How does a small protein grip a surface where acidic, basic and aromatic side chains lie close together? Charged groups give up water at a cost and need partners in return, while aromatic rings favor close nonpolar contact. That is the problem posed by this site on N-acetylmuramoyl-L-alanine amidase from Aneurinibacillus thermoaerophilus. Every structure and effect on binding described here is computed, not measured.

The target sequence: MTREGDTFPELPERVKIANGEKADLFISVHINSATSSSAKGTETYYYTAKSKTYANTVHKYLIQATGFSDRKVKKARFQVIRDTKMPAVLVEIGFITNPSEAKQMADEEFQKRVADALYKGIREFVDQN

The starting binder, a nanobody: QVQLVESGGGLVQPGGRLRLSCAASGFTFSNYVAQWYRQSPGTERELVAAISSGGSYRDYGDSVKGRFTISRDNAKTTVYLEMNSLKPEDTATYYCSAGAGPGEYWGRGTQVTVSS

Modelled complex:
């Protein structure tokens, strides 16, 4: 998945949180694409049981930030979140093939709002777990 | 009445190509991730490819990367596997599945045989 001309603020695919310095979290941030231009919405994937709360926490803030349709938190057998040993999620912000969502995702203020939301979700999960 | 029906399997020579299709019905297909698995006699099922519910994230087993392509058409409620540069070791029954964990749906499989 690649978005030319569009960038999100820098989020590492692995996040280390200062609480304990031993806790690693993993988040992969993607933009969805479909054959239909009417496909829309934000979704979050997890696989392991220890990642379910992480996914729900991140998704809560992400939905508020995007304002897009809620495609919910789902379990998926993706290697990047299945084979990781730390809590791991994969998020799909919205659909590049949806003109309205693509326009918003290209906006710098939208991008900053999304990055802040992901950070808040990560921080909340770490502080409460 | 959930159904996943695979088709497109067959006998092909090494280096050949096939396209598998999996038609889904009885559930909201666009809400589910989809996968292809394969199983040869005497082996465990192997994850071949997976695709996100919207279609943008795709994942492949190491042995098929660069040769196989998973795709989906949610309007036709179908997931596909394009198989190129087929090798004898790709011989297996190929299964389509949707979802993960409890409530995962499975097809009955289609046979792919790569032989001269």
């Amino acid at each position: 998945m690649t978005r030319e001309g569009d960038t999100f603020p820098e989020l590492p695919e692995r996040v280390k949180i200062a609480n304990g310095e031993k806790a690693d979290l993993f988040i992969s941030v993607h933009i969805n694409s479909a054959t239909s231009s009417s496909a829309k919405g934000t979704e979050t994937y997890y696989y392991t049981a220890k990642s379910k709360t992480y996914a729900n926490t991140v998704h809560k803030y992400l939905i508020q930030a995007t304002g897009f349709s809620d495609r919910k938190v789902k379990k998926a057998r993706f290697q990047v979140i299945r084979d990781t040993k730390m809590p791991a999620v994969l998020v799909e912000i919205g659909f590049i093939t949806n003109p309205s969502e693509a326009k918003q995702m290209a906006d710098e203020e939208f991008q900053k709002r999304v990055a802040d939301a992901l950070y808040k979700g990560i921080r909340e999960f770490v502080d409460q777990n | 009445q959930v159904q996943l029906v695979e088709s497109g399997g067959g006998l092909v020579q090494p280096g050949g190509r096939l396209r598998l299709s999996c038609a889904a019905s009885g559930f909201t297909f666009s809400n589910y991730v989809a996968q292809w698995y394969r199983q040869s006699p005497g082996t465990e099922r192997e994850l071949v490819a997976a695709i996100s519910s919207g279609g943008s994230y795709r994942d492949y087993g190491d042995s098929v990367k660069g040769r196989f392509t998973i795709s989906r058409d949610n309007a036709k409620t179908t997931v596909y596997l394009e198989m190129n540069s087929l090798k004898p070791e790709d011989t297996a029954t190929y299964y389509c599945s949707a979802g993960a964990g409890p409530g995962e749906y499975w097809g009955r499989g289609t046979q792919v045989t790569v032989s001269s």

Numbering runs sequentially along each chain, not by an antibody scheme. Mutations are always in the binder, and each candidate is compared with the parent sequence, the best design up to that point.

Binder G54 in CDR2 only grazes the target around S33 and F95, and G99 in CDR3 makes no steady contact. Does combining G54A and G99L sacrifice binding strength?

Prediction: No, strength is about preserved, and the parent sequence stays. A54 meets target F95, and L99 lies against target K75, A76 and R77. The binder's S30 and N31 lose backbone hydrogen bonds, so gains and losses may cancel.

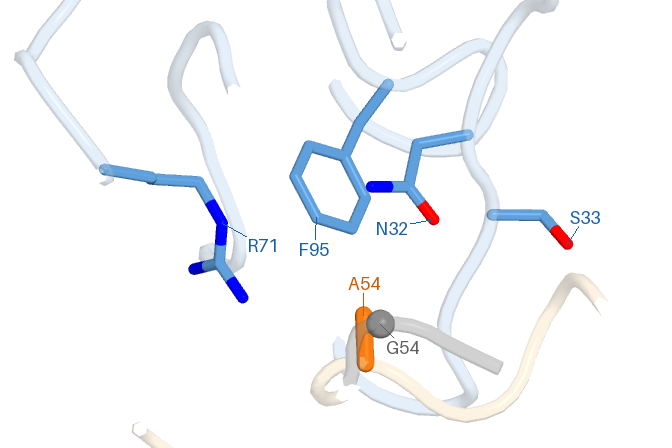
G54A beside target N32, S33, R71 and F95, with the old side chain gray, the new one orange and target residues blue. Only one of the repeated predictions is pictured each time, with dashes for its possible hydrogen bonds; the text counts only contacts that most of the models share.

Binder V33 in CDR1 rests on target Y45, A76 and F78, while S53 in CDR2 hydrogen-bonds to target E43, Y45, R71 and K74. If we swap in V33A and S53L, does the binder hold on any differently?

Prediction: Yes, it loses hold badly, with no reliable binding arrangement. Alanine offers less surface, and leucine puts a nonpolar group among polar partners; either could be responsible.

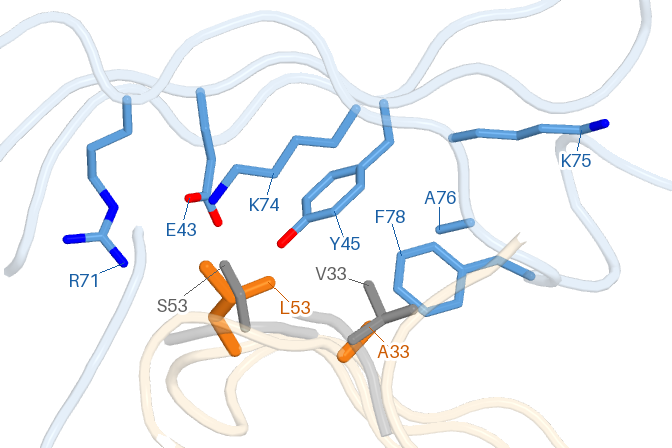
S53L and V33A near target E43, Y45, R71, K74 and F78.

Return to binder G99, which has no steady partner. Is the variant with G99L alone a stronger binder?

Prediction: No, it is weaker, and its placement is uncertain. Since the same leucine is tolerated alongside G54A, its effect seems to depend on the rest of the binder.

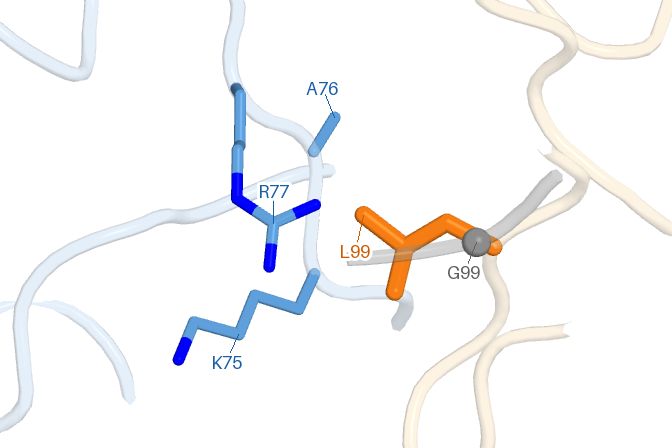
G99L beside target K75, A76 and R77.

Binder S53 bonds to the target's polar cluster, and neighboring G54 merely brushes the surface. Do S53T and G54A together improve binding?

Prediction: Yes, an improvement, and this becomes the parent sequence. T53 keeps the hydrogen bonds to target E43, Y45 and R71 and presses against Y45 and K74, while A54 touches target F95. Each adds a methyl group, plausibly tightening the fit while retaining the hydroxyl, though their contributions cannot be separated.

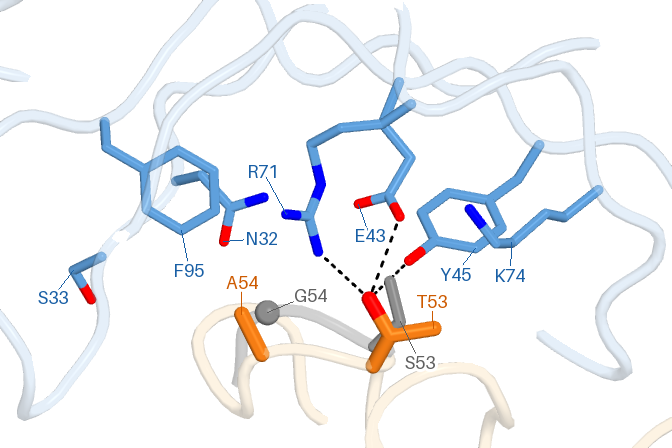
S53T and G54A with target E43, Y45, R71, K74 and F95.

Binder S56 in CDR2 hydrogen-bonds to target N32 and E92 and lies against N32 and S33. Is S56G harmful or helpful?

Prediction: Helpful, apparently, and it is carried forward. The serine's contacts give way to a hydrogen bond between the backbones of G56 and target S33. Glycine probably lets the loop bend or approach in a way that a side chain hinders.

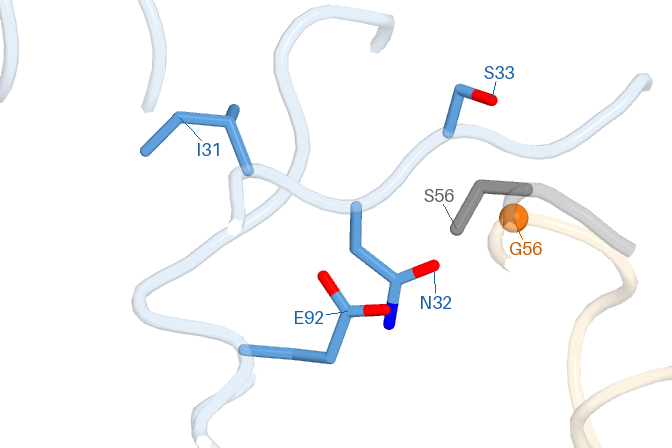
S56G near target I31, N32, S33 and E92.

In CDR3, binder A100 sits against target K75, A76 and R77, and G101 skims K75 and R77. Do A100W and G101W sacrifice binding strength?

Prediction: Yes, a great deal, and no convincing complex forms. Two bulky rings may be more than this stretch can accommodate.

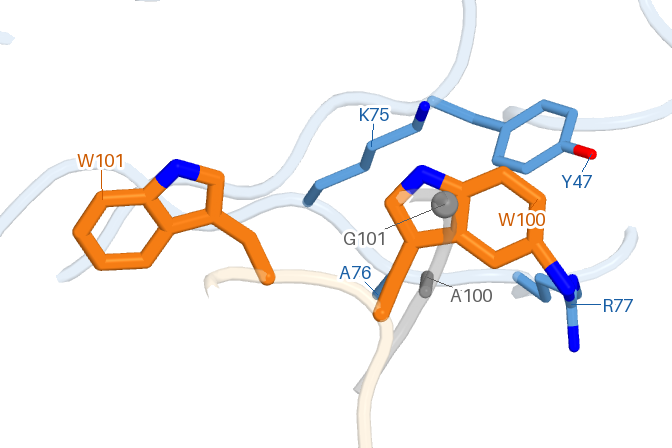
A100W and G101W near target Y47, K75, A76 and R77.

Binder G99 now just reaches target R77, and G101 still skims K75 and R77. With G99L and G101D swapped in, does the binder hold on any differently?

Prediction: Yes, it holds on better, and both mutations join the parent sequence. L99 rests on target K75 and A76. D101 forms a salt bridge with target K52, hydrogen-bonds to Y46 and touches K75. Binder Q35 also gains a hydrogen bond to target R77, and T53 one to K74. The aspartate may anchor the loop so that leucine fits, but it is never added alone.

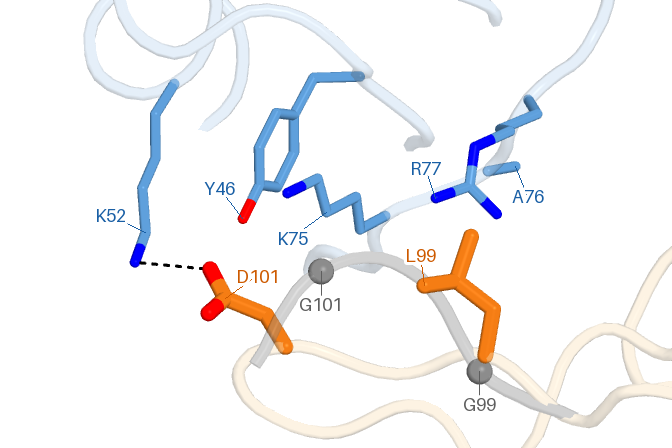
G101D and G99L near target Y46, K52, K75, A76 and R77, with the old binder laid onto the new pose.

Binder A54 touches target F95. Is the A54Y variant a stronger binder?

Prediction: No, it is much weaker. Tyrosine reaches target A34, A39 and R71 as well as F95, and new backbone bonds appear nearby. However, G56 loses its bond to target S33, T53 its bond to K74, and Q35 its bond to R77. The ring seems to win its contacts by shifting the binder out of a better fit.

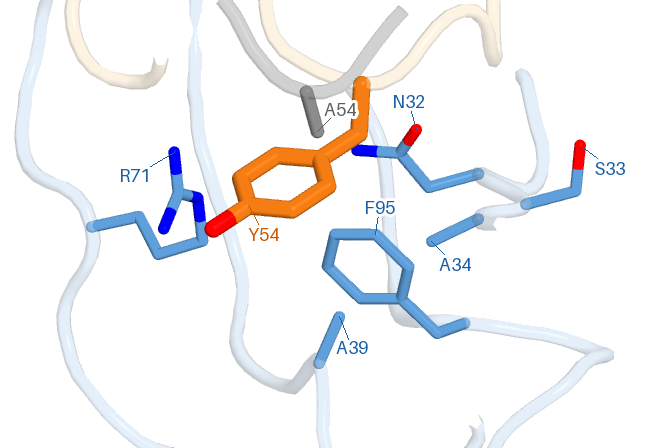
A54Y among target N32, S33, A34, A39, R71 and F95.

Binder Y57 in CDR2 nestles against target H30, F78 and L90, while D101 engages target Y46, K52 and K75. Do Y57T and D101W represent an improvement in binding?

Prediction: No, a severe regression, without a dependable docking position. Threonine probably cannot cover what the ring does, and tryptophan cannot form the salt bridge. Either loss might suffice.

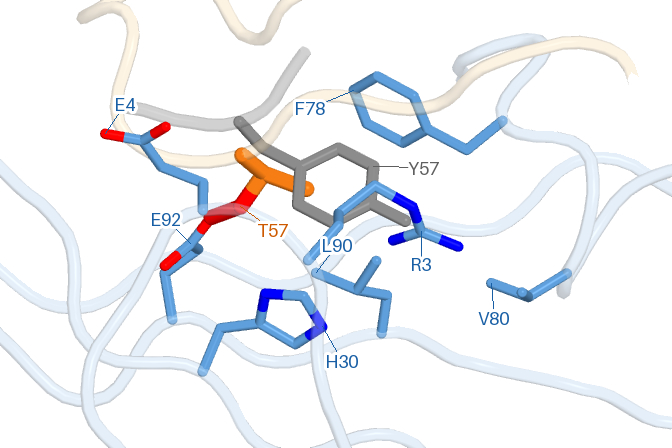
Y57T near target H30, F78, V80, L90 and E92.

Binder S52 in CDR2 lies against target Y45 and F78, and E104 in CDR3 forms a salt bridge with target R77. Is the pairing of S52V and E104Q harmful or helpful?

Prediction: Very harmful, apparently, leaving the binder's position unresolved. Branched valine may crowd the aromatic rings, and glutamine removes the charge facing the arginine.

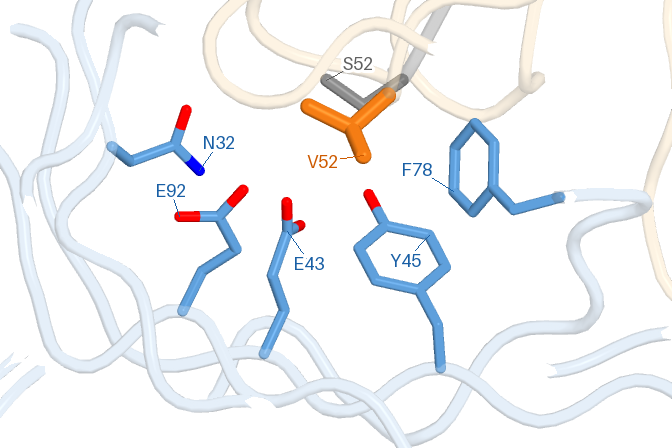
S52V near target N32, E43, Y45, F78 and E92.

Binder Y57 contacts target H30, F78 and L90. Nearby, D59 touches target F78 and Q79 and hydrogen-bonds to the Q79 backbone. Do Y57F and D59A sacrifice binding strength?

Prediction: Yes, heavily, and no trustworthy arrangement emerges. Phenylalanine keeps the ring, which makes the missing aspartate a natural suspect, but a role for the tyrosine hydroxyl cannot be excluded.

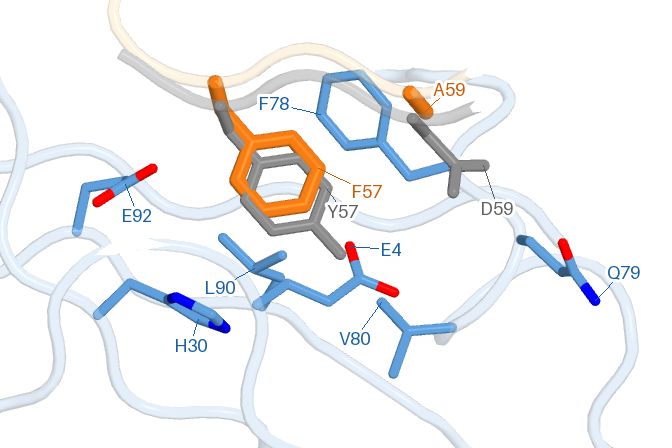
Y57F and D59A near target H30, F78, Q79, L90 and E92.

Binder T53 hydrogen-bonds to target E43, Y45, R71 and K74, and D101 pairs with target K52 and Y46. Does swapping in T53V and D101N change the binder's hold?

Prediction: Yes, it loses much of its hold. V53 still touches target K74 and keeps the backbone bond to Y45, but the side-chain hydrogen bonds vanish. N101 keeps target Y46 and loses the salt bridge. Both mutations roughly preserve shape, suggesting that the hydroxyl, the charge or both matter.

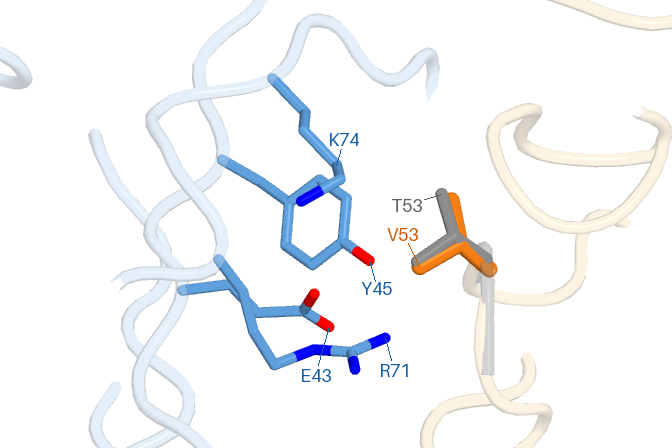
T53V beside target E43, Y45, R71 and K74.

Binder S52 abuts target Y45 and F78, and G56 bonds to the backbone of target S33. Is the variant with S52L and G56N a stronger binder?

Prediction: No, it is far weaker and finds no clear place on the target. Both mutations add bulk where CDR2 runs close to the surface, so crowding is a plausible cause.

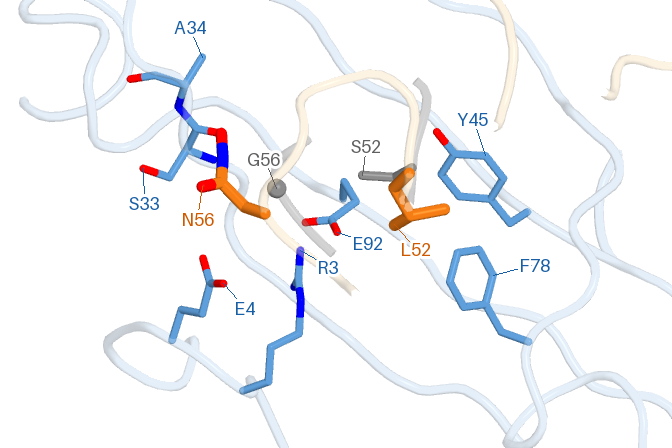
S52L and G56N near target S33, A34, Y45, F78 and E92.

Binder A54 meets target F95, and Y57 spans target H30, F78 and L90. Do A54T and Y57L improve binding?

Prediction: No, they cause a large regression. T54 keeps target F95 and adds a hydrogen bond to the S33 backbone, while L57 keeps target F78 and L90 but loses H30. Binder S52 and T53 both lose contacts with target Y45, suggesting that one or both mutations unseat the loop.

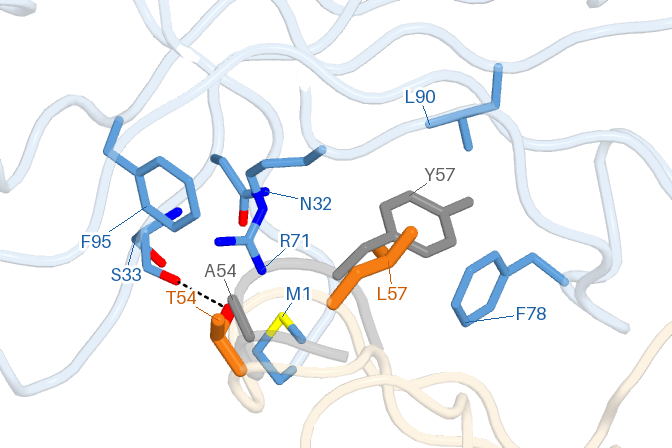
Y57L and A54T near target S33, R71, F78, L90 and F95.

Binder L99 lies on target K75 and A76. Is L99D harmful or helpful?

Prediction: Very harmful, apparently. D99 forms a salt bridge with target R77, but the leucine's packing disappears, along with the bonds from binder Q35 to R77 and from T53 to target K74. Binder E104 already pairs with R77, so another acid may add little while disturbing its neighbors.

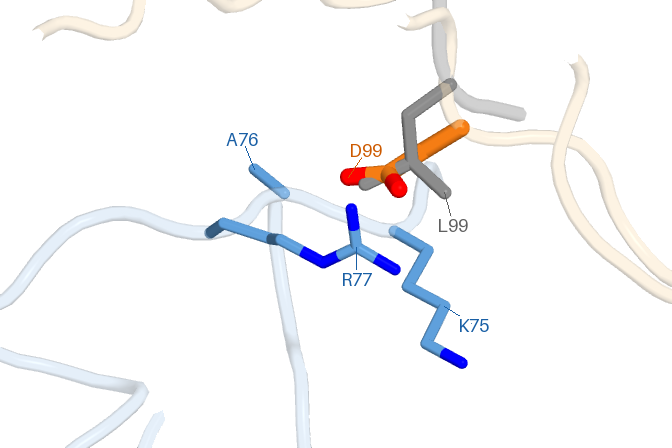
L99D beside target K75, A76 and R77.

The best design carries S53T, G54A, S56G, G99L and G101D. It is predicted to bind far better than the starting nanobody, with a confidently modelled interface.

Its sequence: QVQLVESGGGLVQPGGRLRLSCAASGFTFSNYVAQWYRQSPGTERELVAAISTAGGYRDYGDSVKGRFTISRDNAKTTVYLEMNSLKPEDTATYYCSALADPGEYWGRGTQVTVSS

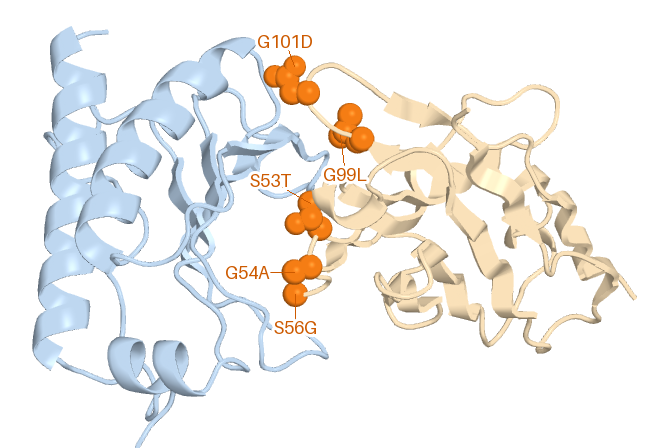
The final complex, with the target pale blue, the binder pale orange and side chains that differ from the start as orange spheres.

What, then, does this target want? In CDR2, the predictions favor a hydroxyl at binder position 53 facing target E43, Y45, R71 and K74, alanine at 54 against F95, and glycine at 56 beside the S33 backbone. They also favor keeping binder S52, Y57 and D59 around target F78, and V33 against Y45 and A76, although these are only changed in pairs with other mutations.

In CDR3, they favor leucine at 99 on target K75 and A76, together with aspartate at 101 reaching K52 and Y46. Target R77 is served by binder Q35, E104 and framework Y37.

The predictions argue against a large ring at binder position 54 or an acid at 99 and, less directly, against bulk at 52, 56, 100 and 101 or stripping polar groups from their partners. An extra contact appears worthwhile only when the surrounding fit survives it.